Side-chain changes in a minibinder against sigM

The target is the RNA polymerase sigma factor sigM from Bacillota.

Target sequence: MEDLSSIYQSSADEVKRFLICLTSNVDLAEELTQETFYQAVKSIHRYNGECKISVWLCQIAKHTYYNYLKKEKNNHNASVENMMQMGLDIPSNKELPDVTVIKRSTLISIHKEIHRLQEPYRGIFLLRVSLQLSFKEIGEIFDKSENWARVTYYRAKLKLSERIDPHEL

Starting binder sequence: SIEMLTRLLLGFREDAIRRFARKIEAARHDPRLSRREQQREIDRLRRRHAAAMEAFEEALEGLARAAQ

All structures and binding effects here are computed predictions that only experiments could confirm.

Trial 1 combines L10M and R19M, and the modelled interaction gets much weaker. In the starting binder's first helix, Leu10 rests against target Leu4, while Arg19 forms a salt bridge with target Glu30 and lies against Gln34. Methionine cannot keep that charge pairing, which may contribute, but the variant has no reliable bound structure and the two changes cannot be separated.

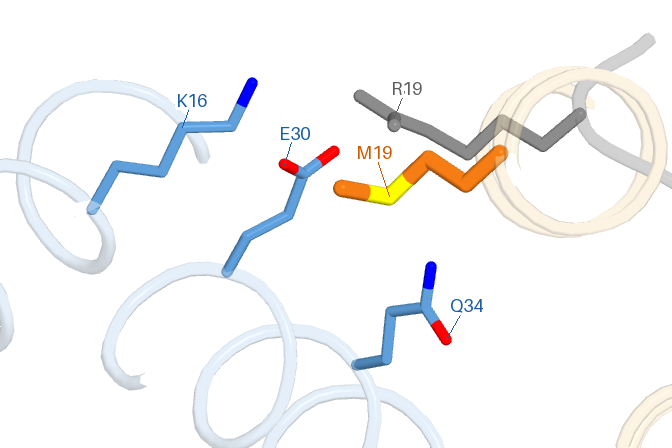
R19M, with the old side chain in gray, the new one in orange, and target Lys16, Glu30 and Gln34 in blue. Dashes in these pictures mark polar contacts in a single prediction; some don't hold up in repeat predictions, and the text doesn't count them.

Trial 2, G11D with D15T, scores far below the start. Binder Gly11 only grazes target Leu4 and Tyr8, and Asp15, one helical turn along, hydrogen bonds to Tyr8 and leans on it. The new contacts are uncertain. Aspartate at 11 might crowd a charge against those target residues, or threonine at 15 might lose the hydrogen bond.

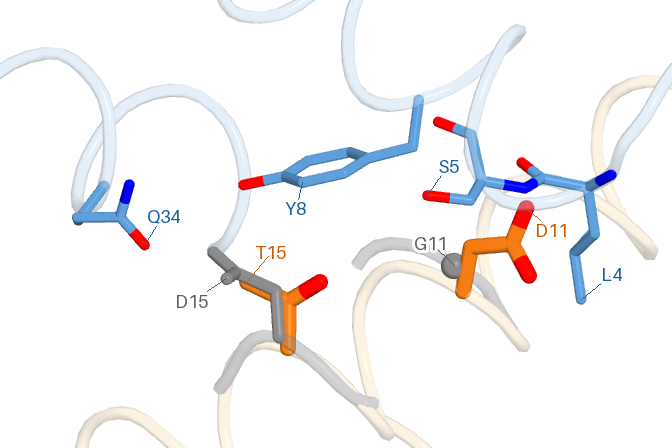
G11D and D15T laid onto the earlier design's pose, with target Leu4, Ser5, Tyr8 and Gln34.

Trial 3 makes S1L alone and gives a much poorer predicted binder than the start. Ser1, at the binder's amino terminus, has no lasting contact with the target, and the leucine variant cannot be placed with confidence. The contacts do not explain this drop.

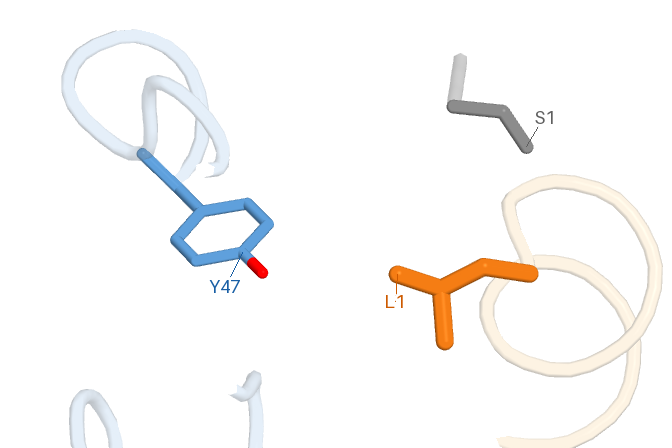
S1L laid onto the earlier design's pose, with target Tyr47.

With F12M in trial 4, the modelled interaction becomes far weaker. Binder Phe12 projects from the first helix into target Tyr8, Phe37, Tyr38 and Val41. Methionine is also hydrophobic, but it is a flexible chain with no flat ring. No dependable complex emerges, which suggests that this largely aromatic patch needs the shape of phenylalanine as well as its greasiness.

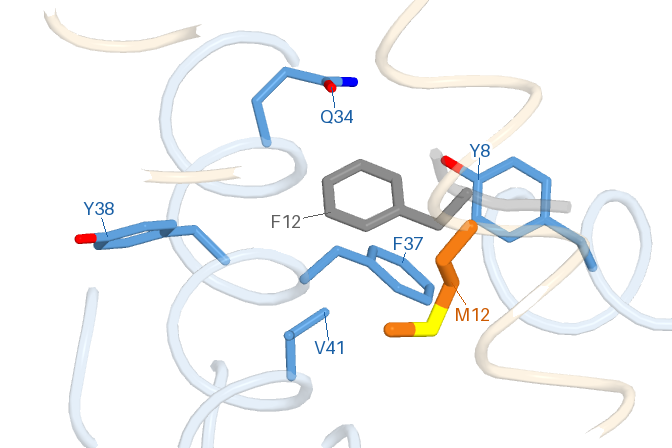
F12M among target Tyr8, Gln34, Phe37, Tyr38 and Val41.

Trial 5 pairs L8V with R48H and scores far below the start. Binder Leu8 sits against target Ile7 and Tyr8, and Arg48, on the binder's second helix, forms a salt bridge with target Glu35. Valine has less reach than leucine, and histidine is shorter than arginine and mostly uncharged. Either could cost a contact, though the variant's placement is too uncertain to tell.

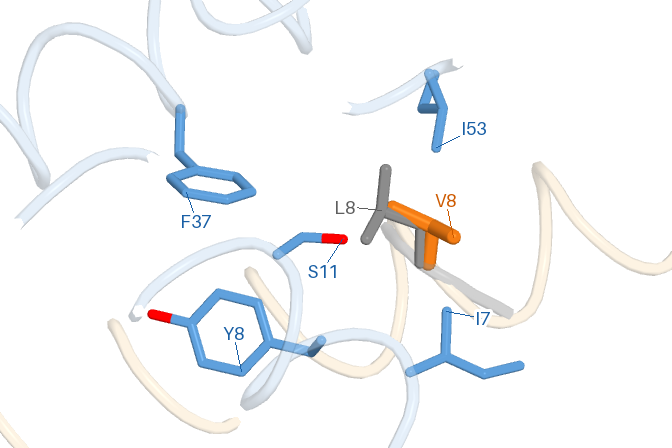
L8V laid onto the earlier design's pose, with target Ile7, Tyr8, Ser11, Phe37 and Ile53.

E57R, in trial 6, also makes a much poorer predicted binder. Glu57 on the binder's second helix has no consistent target partner, and the arginine variant finds no clear binding position. Reversing a charge could disturb the binder's own helices, but the interface contacts offer no explanation.

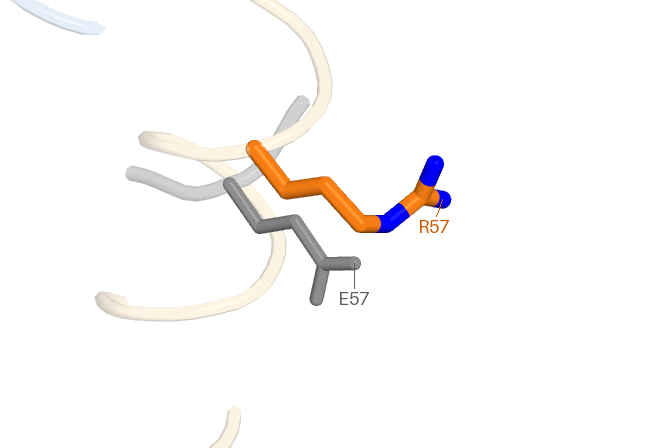
E57R, with no target residue close enough to be drawn.

Trial 7 makes the single change L8A, and the modelled interaction gets much weaker. Alanine suits a helix well but keeps only a methyl group where the binder's leucine reaches target Ile7 and Tyr8. The new contacts cannot be read reliably, yet with nothing else changed, lost hydrophobic packing is the likely cause. That would also fit the shorter valine in trial 5.

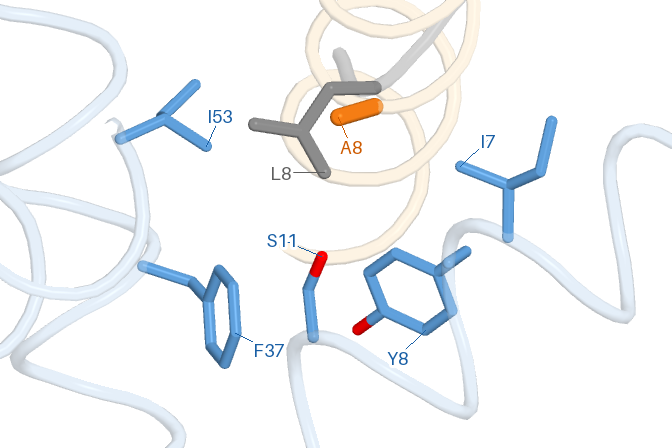
L8A beside target Ile7, Tyr8, Ser11, Phe37 and Ile53.

Trial 8 combines S1L with R19Y and scores above the start. Binder Leu1 now touches target Tyr47, where serine had no steady partner. Binder Tyr19 gives up the arginine's salt bridge and lies against target Glu30 and Gln34, while binder Arg22 takes over the pairing with Glu30. Binder Arg48 gains a salt bridge to target Glu31, binder Phe12 trades target Val41 for Leu57, and binder Arg7 and Leu8 lose touch with target Ile7.

This variant differs from trial 3 only at position 19, so tyrosine helps when Leu1 is present, perhaps by offering a broad surface to the two polar target side chains. Whether Leu1 adds anything is unresolved, since R19Y is not tested alone. Both changes carry forward in the best design so far.

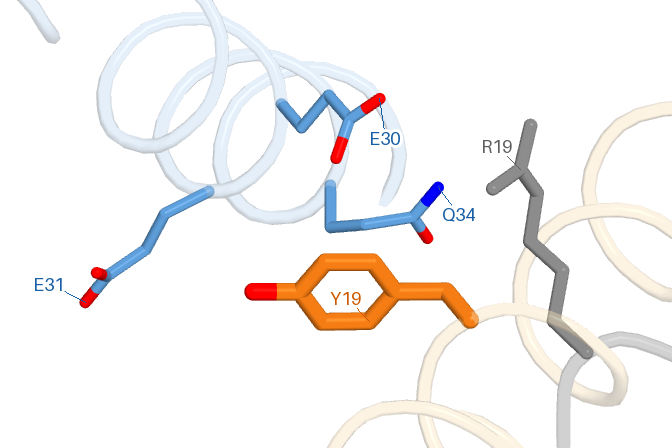
R19Y beside target Glu30, Glu31 and Gln34.

Trial 9 adds A52P and A55P, giving a far poorer predicted binder than the best design so far. On the binder's second helix, Ala55 rests on target Tyr38 and Ala52 just brushes it. Proline lacks the backbone hydrogen that a helix uses for hydrogen bonding, so two of them probably distort this stretch, although there is no trustworthy complex to confirm it.

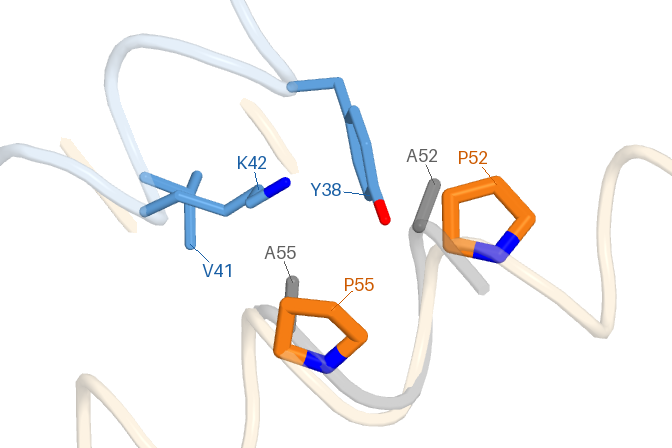
A52P and A55P near target Tyr38, Val41 and Lys42.

In trial 10, E3K and F12R together leave the modelled interaction much weaker. Beforehand, binder Glu3 touches target Leu4, and binder Phe12 nestles among target Tyr8, Phe37 and Leu57. Afterwards the binding position is unclear. Burying arginine's charge among those residues is probably costly, but the charge reversal at position 3 may share the blame.

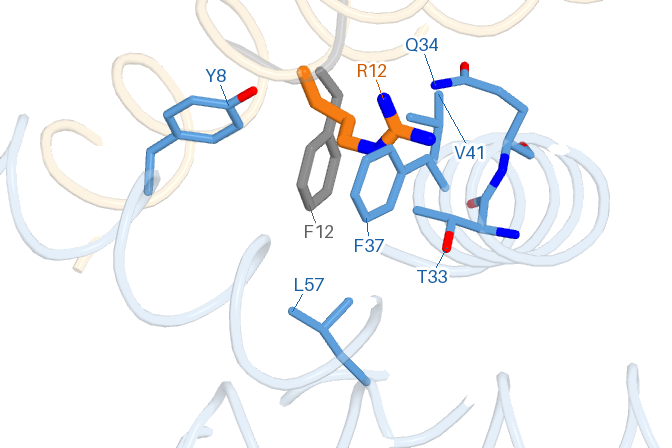
F12R laid onto the earlier design's pose, with target residues including Tyr8, Phe37, Val41 and Leu57.

Trial 11, F12Q alone, scores far below the best design so far. Glutamine offers a polar amide where the binder's ring meets target Tyr8, Phe37 and Leu57, and no convincing bound arrangement results. Since neutral glutamine and nonpolar methionine both fare badly as single changes, the loss of the ring looks like the common problem.

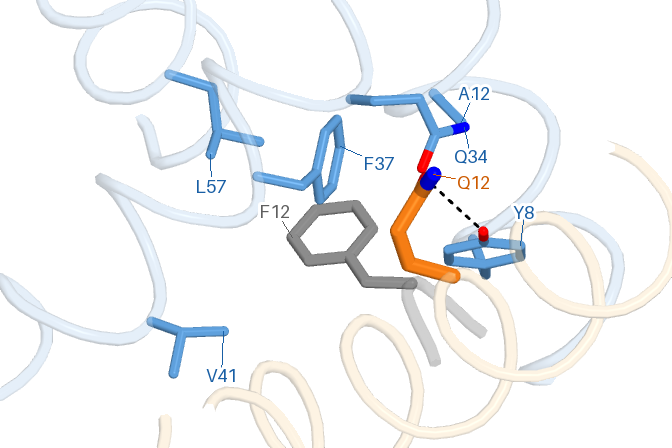
F12Q with target residues including Tyr8, Phe37, Val41 and Leu57.

Trial 12 makes A52V, and predicted binding stays about the same. The binder's valine settles against target Tyr38, which alanine only skims, and binder Arg48 switches its salt bridge from target Glu31 to Glu35. Valine's poorer fit to a helix might offset the added packing. An extra contact need not make a better design, and Ala52 stays.

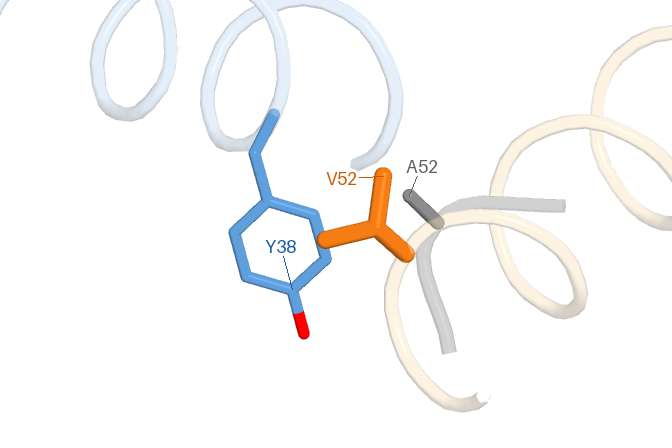
A52V next to target Tyr38.

G11M and Y19Q, in trial 13, produce a much poorer predicted binder. Binder Gly11 lies just within reach of target Tyr8, and binder Tyr19 covers target Glu30 and Gln34. With no reliable structure for the variant, two readings remain open: methionine may be too large for the space at 11, or glutamine may fail to replace the ring at 19.

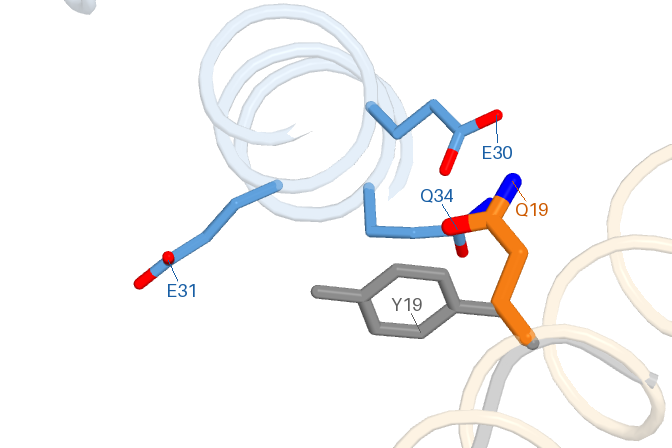
Y19Q laid onto the earlier design's pose, with target Glu30, Glu31 and Gln34.

Trial 14 makes F56L, and the modelled interaction gets stronger. On the binder's second helix, leucine contacts target Val41 just as phenylalanine does, and the differences appear on the first helix. Binder Met4 gains target Ile53, binder Leu8 regains target Ile7, and binder Phe12 exchanges target Leu57 for Tyr38. The smaller side chain plausibly lets both helices seat more comfortably. F56L joins S1L and R19Y in the best design so far.

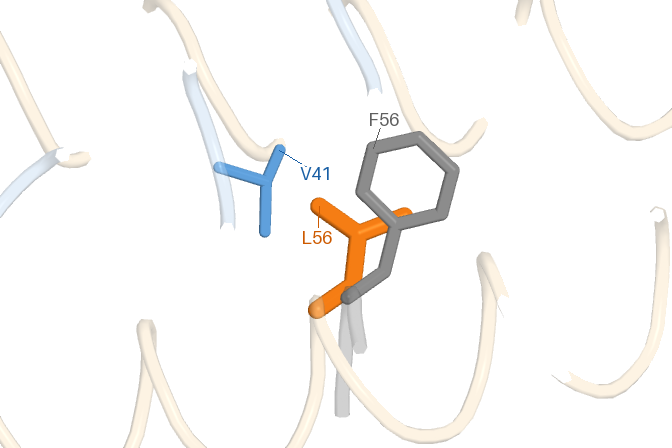
F56L next to target Val41.

Trial 15 combines R22Q with A59S and scores about level with that design. Binder Gln22 loses the arginine's salt bridge to target Glu30 and finds no regular partner. Binder Ser59 touches target Val41 and hydrogen bonds to its backbone, whereas alanine hardly reaches Val41 or Ile44. The loss and gain may cancel, or both may be minor. Neither change is kept.

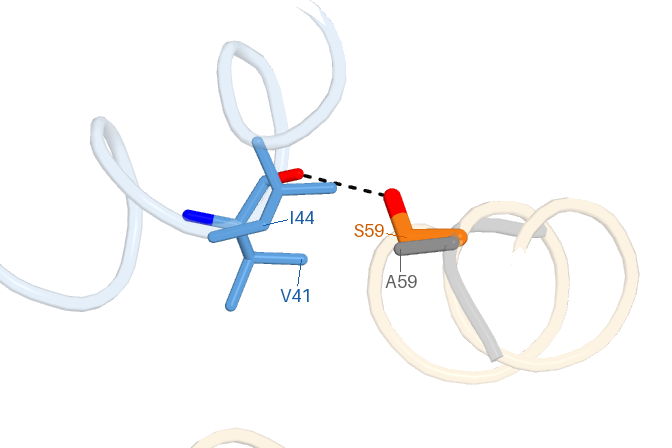
A59S beside target Val41 and Ile44.

Trial 16 pairs L1F with F12L and scores far below the best design so far. Binder Leu1 lies against target Tyr47 and Asn48, and binder Phe12 against target Tyr8, Phe37, Tyr38 and Val41, while their replacements cannot be positioned with any certainty. Losing the ring at 12 fits the earlier results, though a bulkier residue at 1 could also hurt.

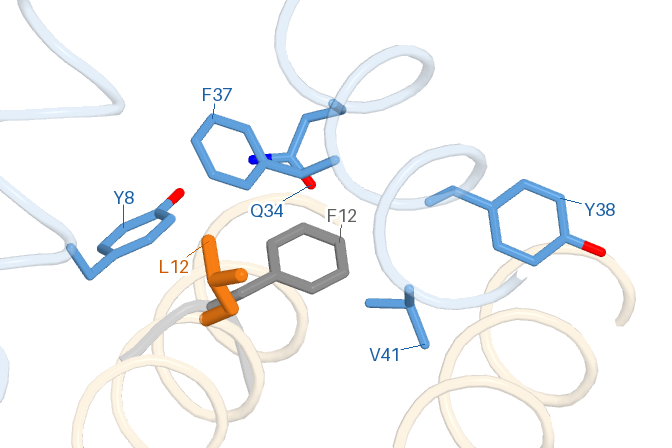
F12L laid onto the earlier design's pose, with target Tyr8, Gln34, Phe37, Tyr38 and Val41.

The best design overall is the one from trial 14, carrying S1L, R19Y and F56L. It is a far better predicted binder than the start, and its interface is modelled with confidence.

Final binder sequence: LIEMLTRLLLGFREDAIRYFARKIEAARHDPRLSRREQQREIDRLRRRHAAAMEALEEALEGLARAAQ

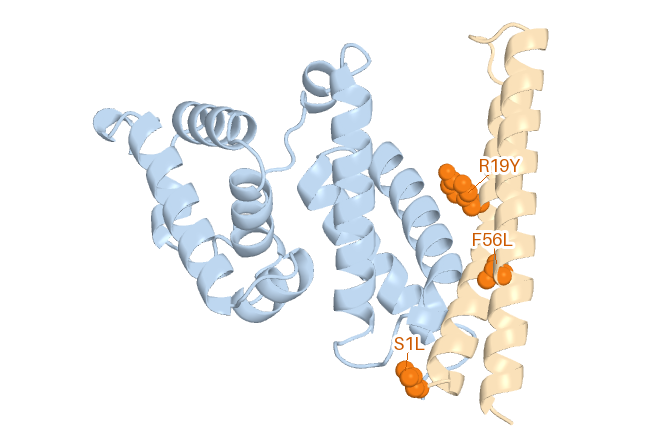
The whole final complex, with the target in pale blue, the binder in pale orange and the side chains that differ from the start as orange spheres.

Against this target, the predictions favor a hydrophobic face on the binder's first helix, centered on Phe12 and Leu8. Position 12 does best with phenylalanine against target Tyr8, Phe37, Tyr38 and Val41, and position 8 with leucine's full reach toward target Ile7, Tyr8, Phe37 and Ile53. Binder Met4 extends that face over target Ile7 and Ile53, and binder Leu1, Leu5 and Leu9 cover the region of target Ile44 and Tyr47, though their individual value is not established. On the second helix, leucine is favored over phenylalanine at 56, opposite target Val41.

At the polar end, the predictions favor Tyr19, in the company of Leu1, against target Glu30 and Gln34. Binder Asp15 hydrogen bonds to target Tyr8 and Gln34, and binder Arg22 and Arg48 pair with target Glu30 and Glu31 respectively, although Arg22 appears replaceable when Ser59 comes too. The models argue against removing the ring at 12, shortening Leu8, putting prolines in the second helix or placing arginine at 57. Larger residues at 11 are also suspect, but that evidence comes only from paired changes.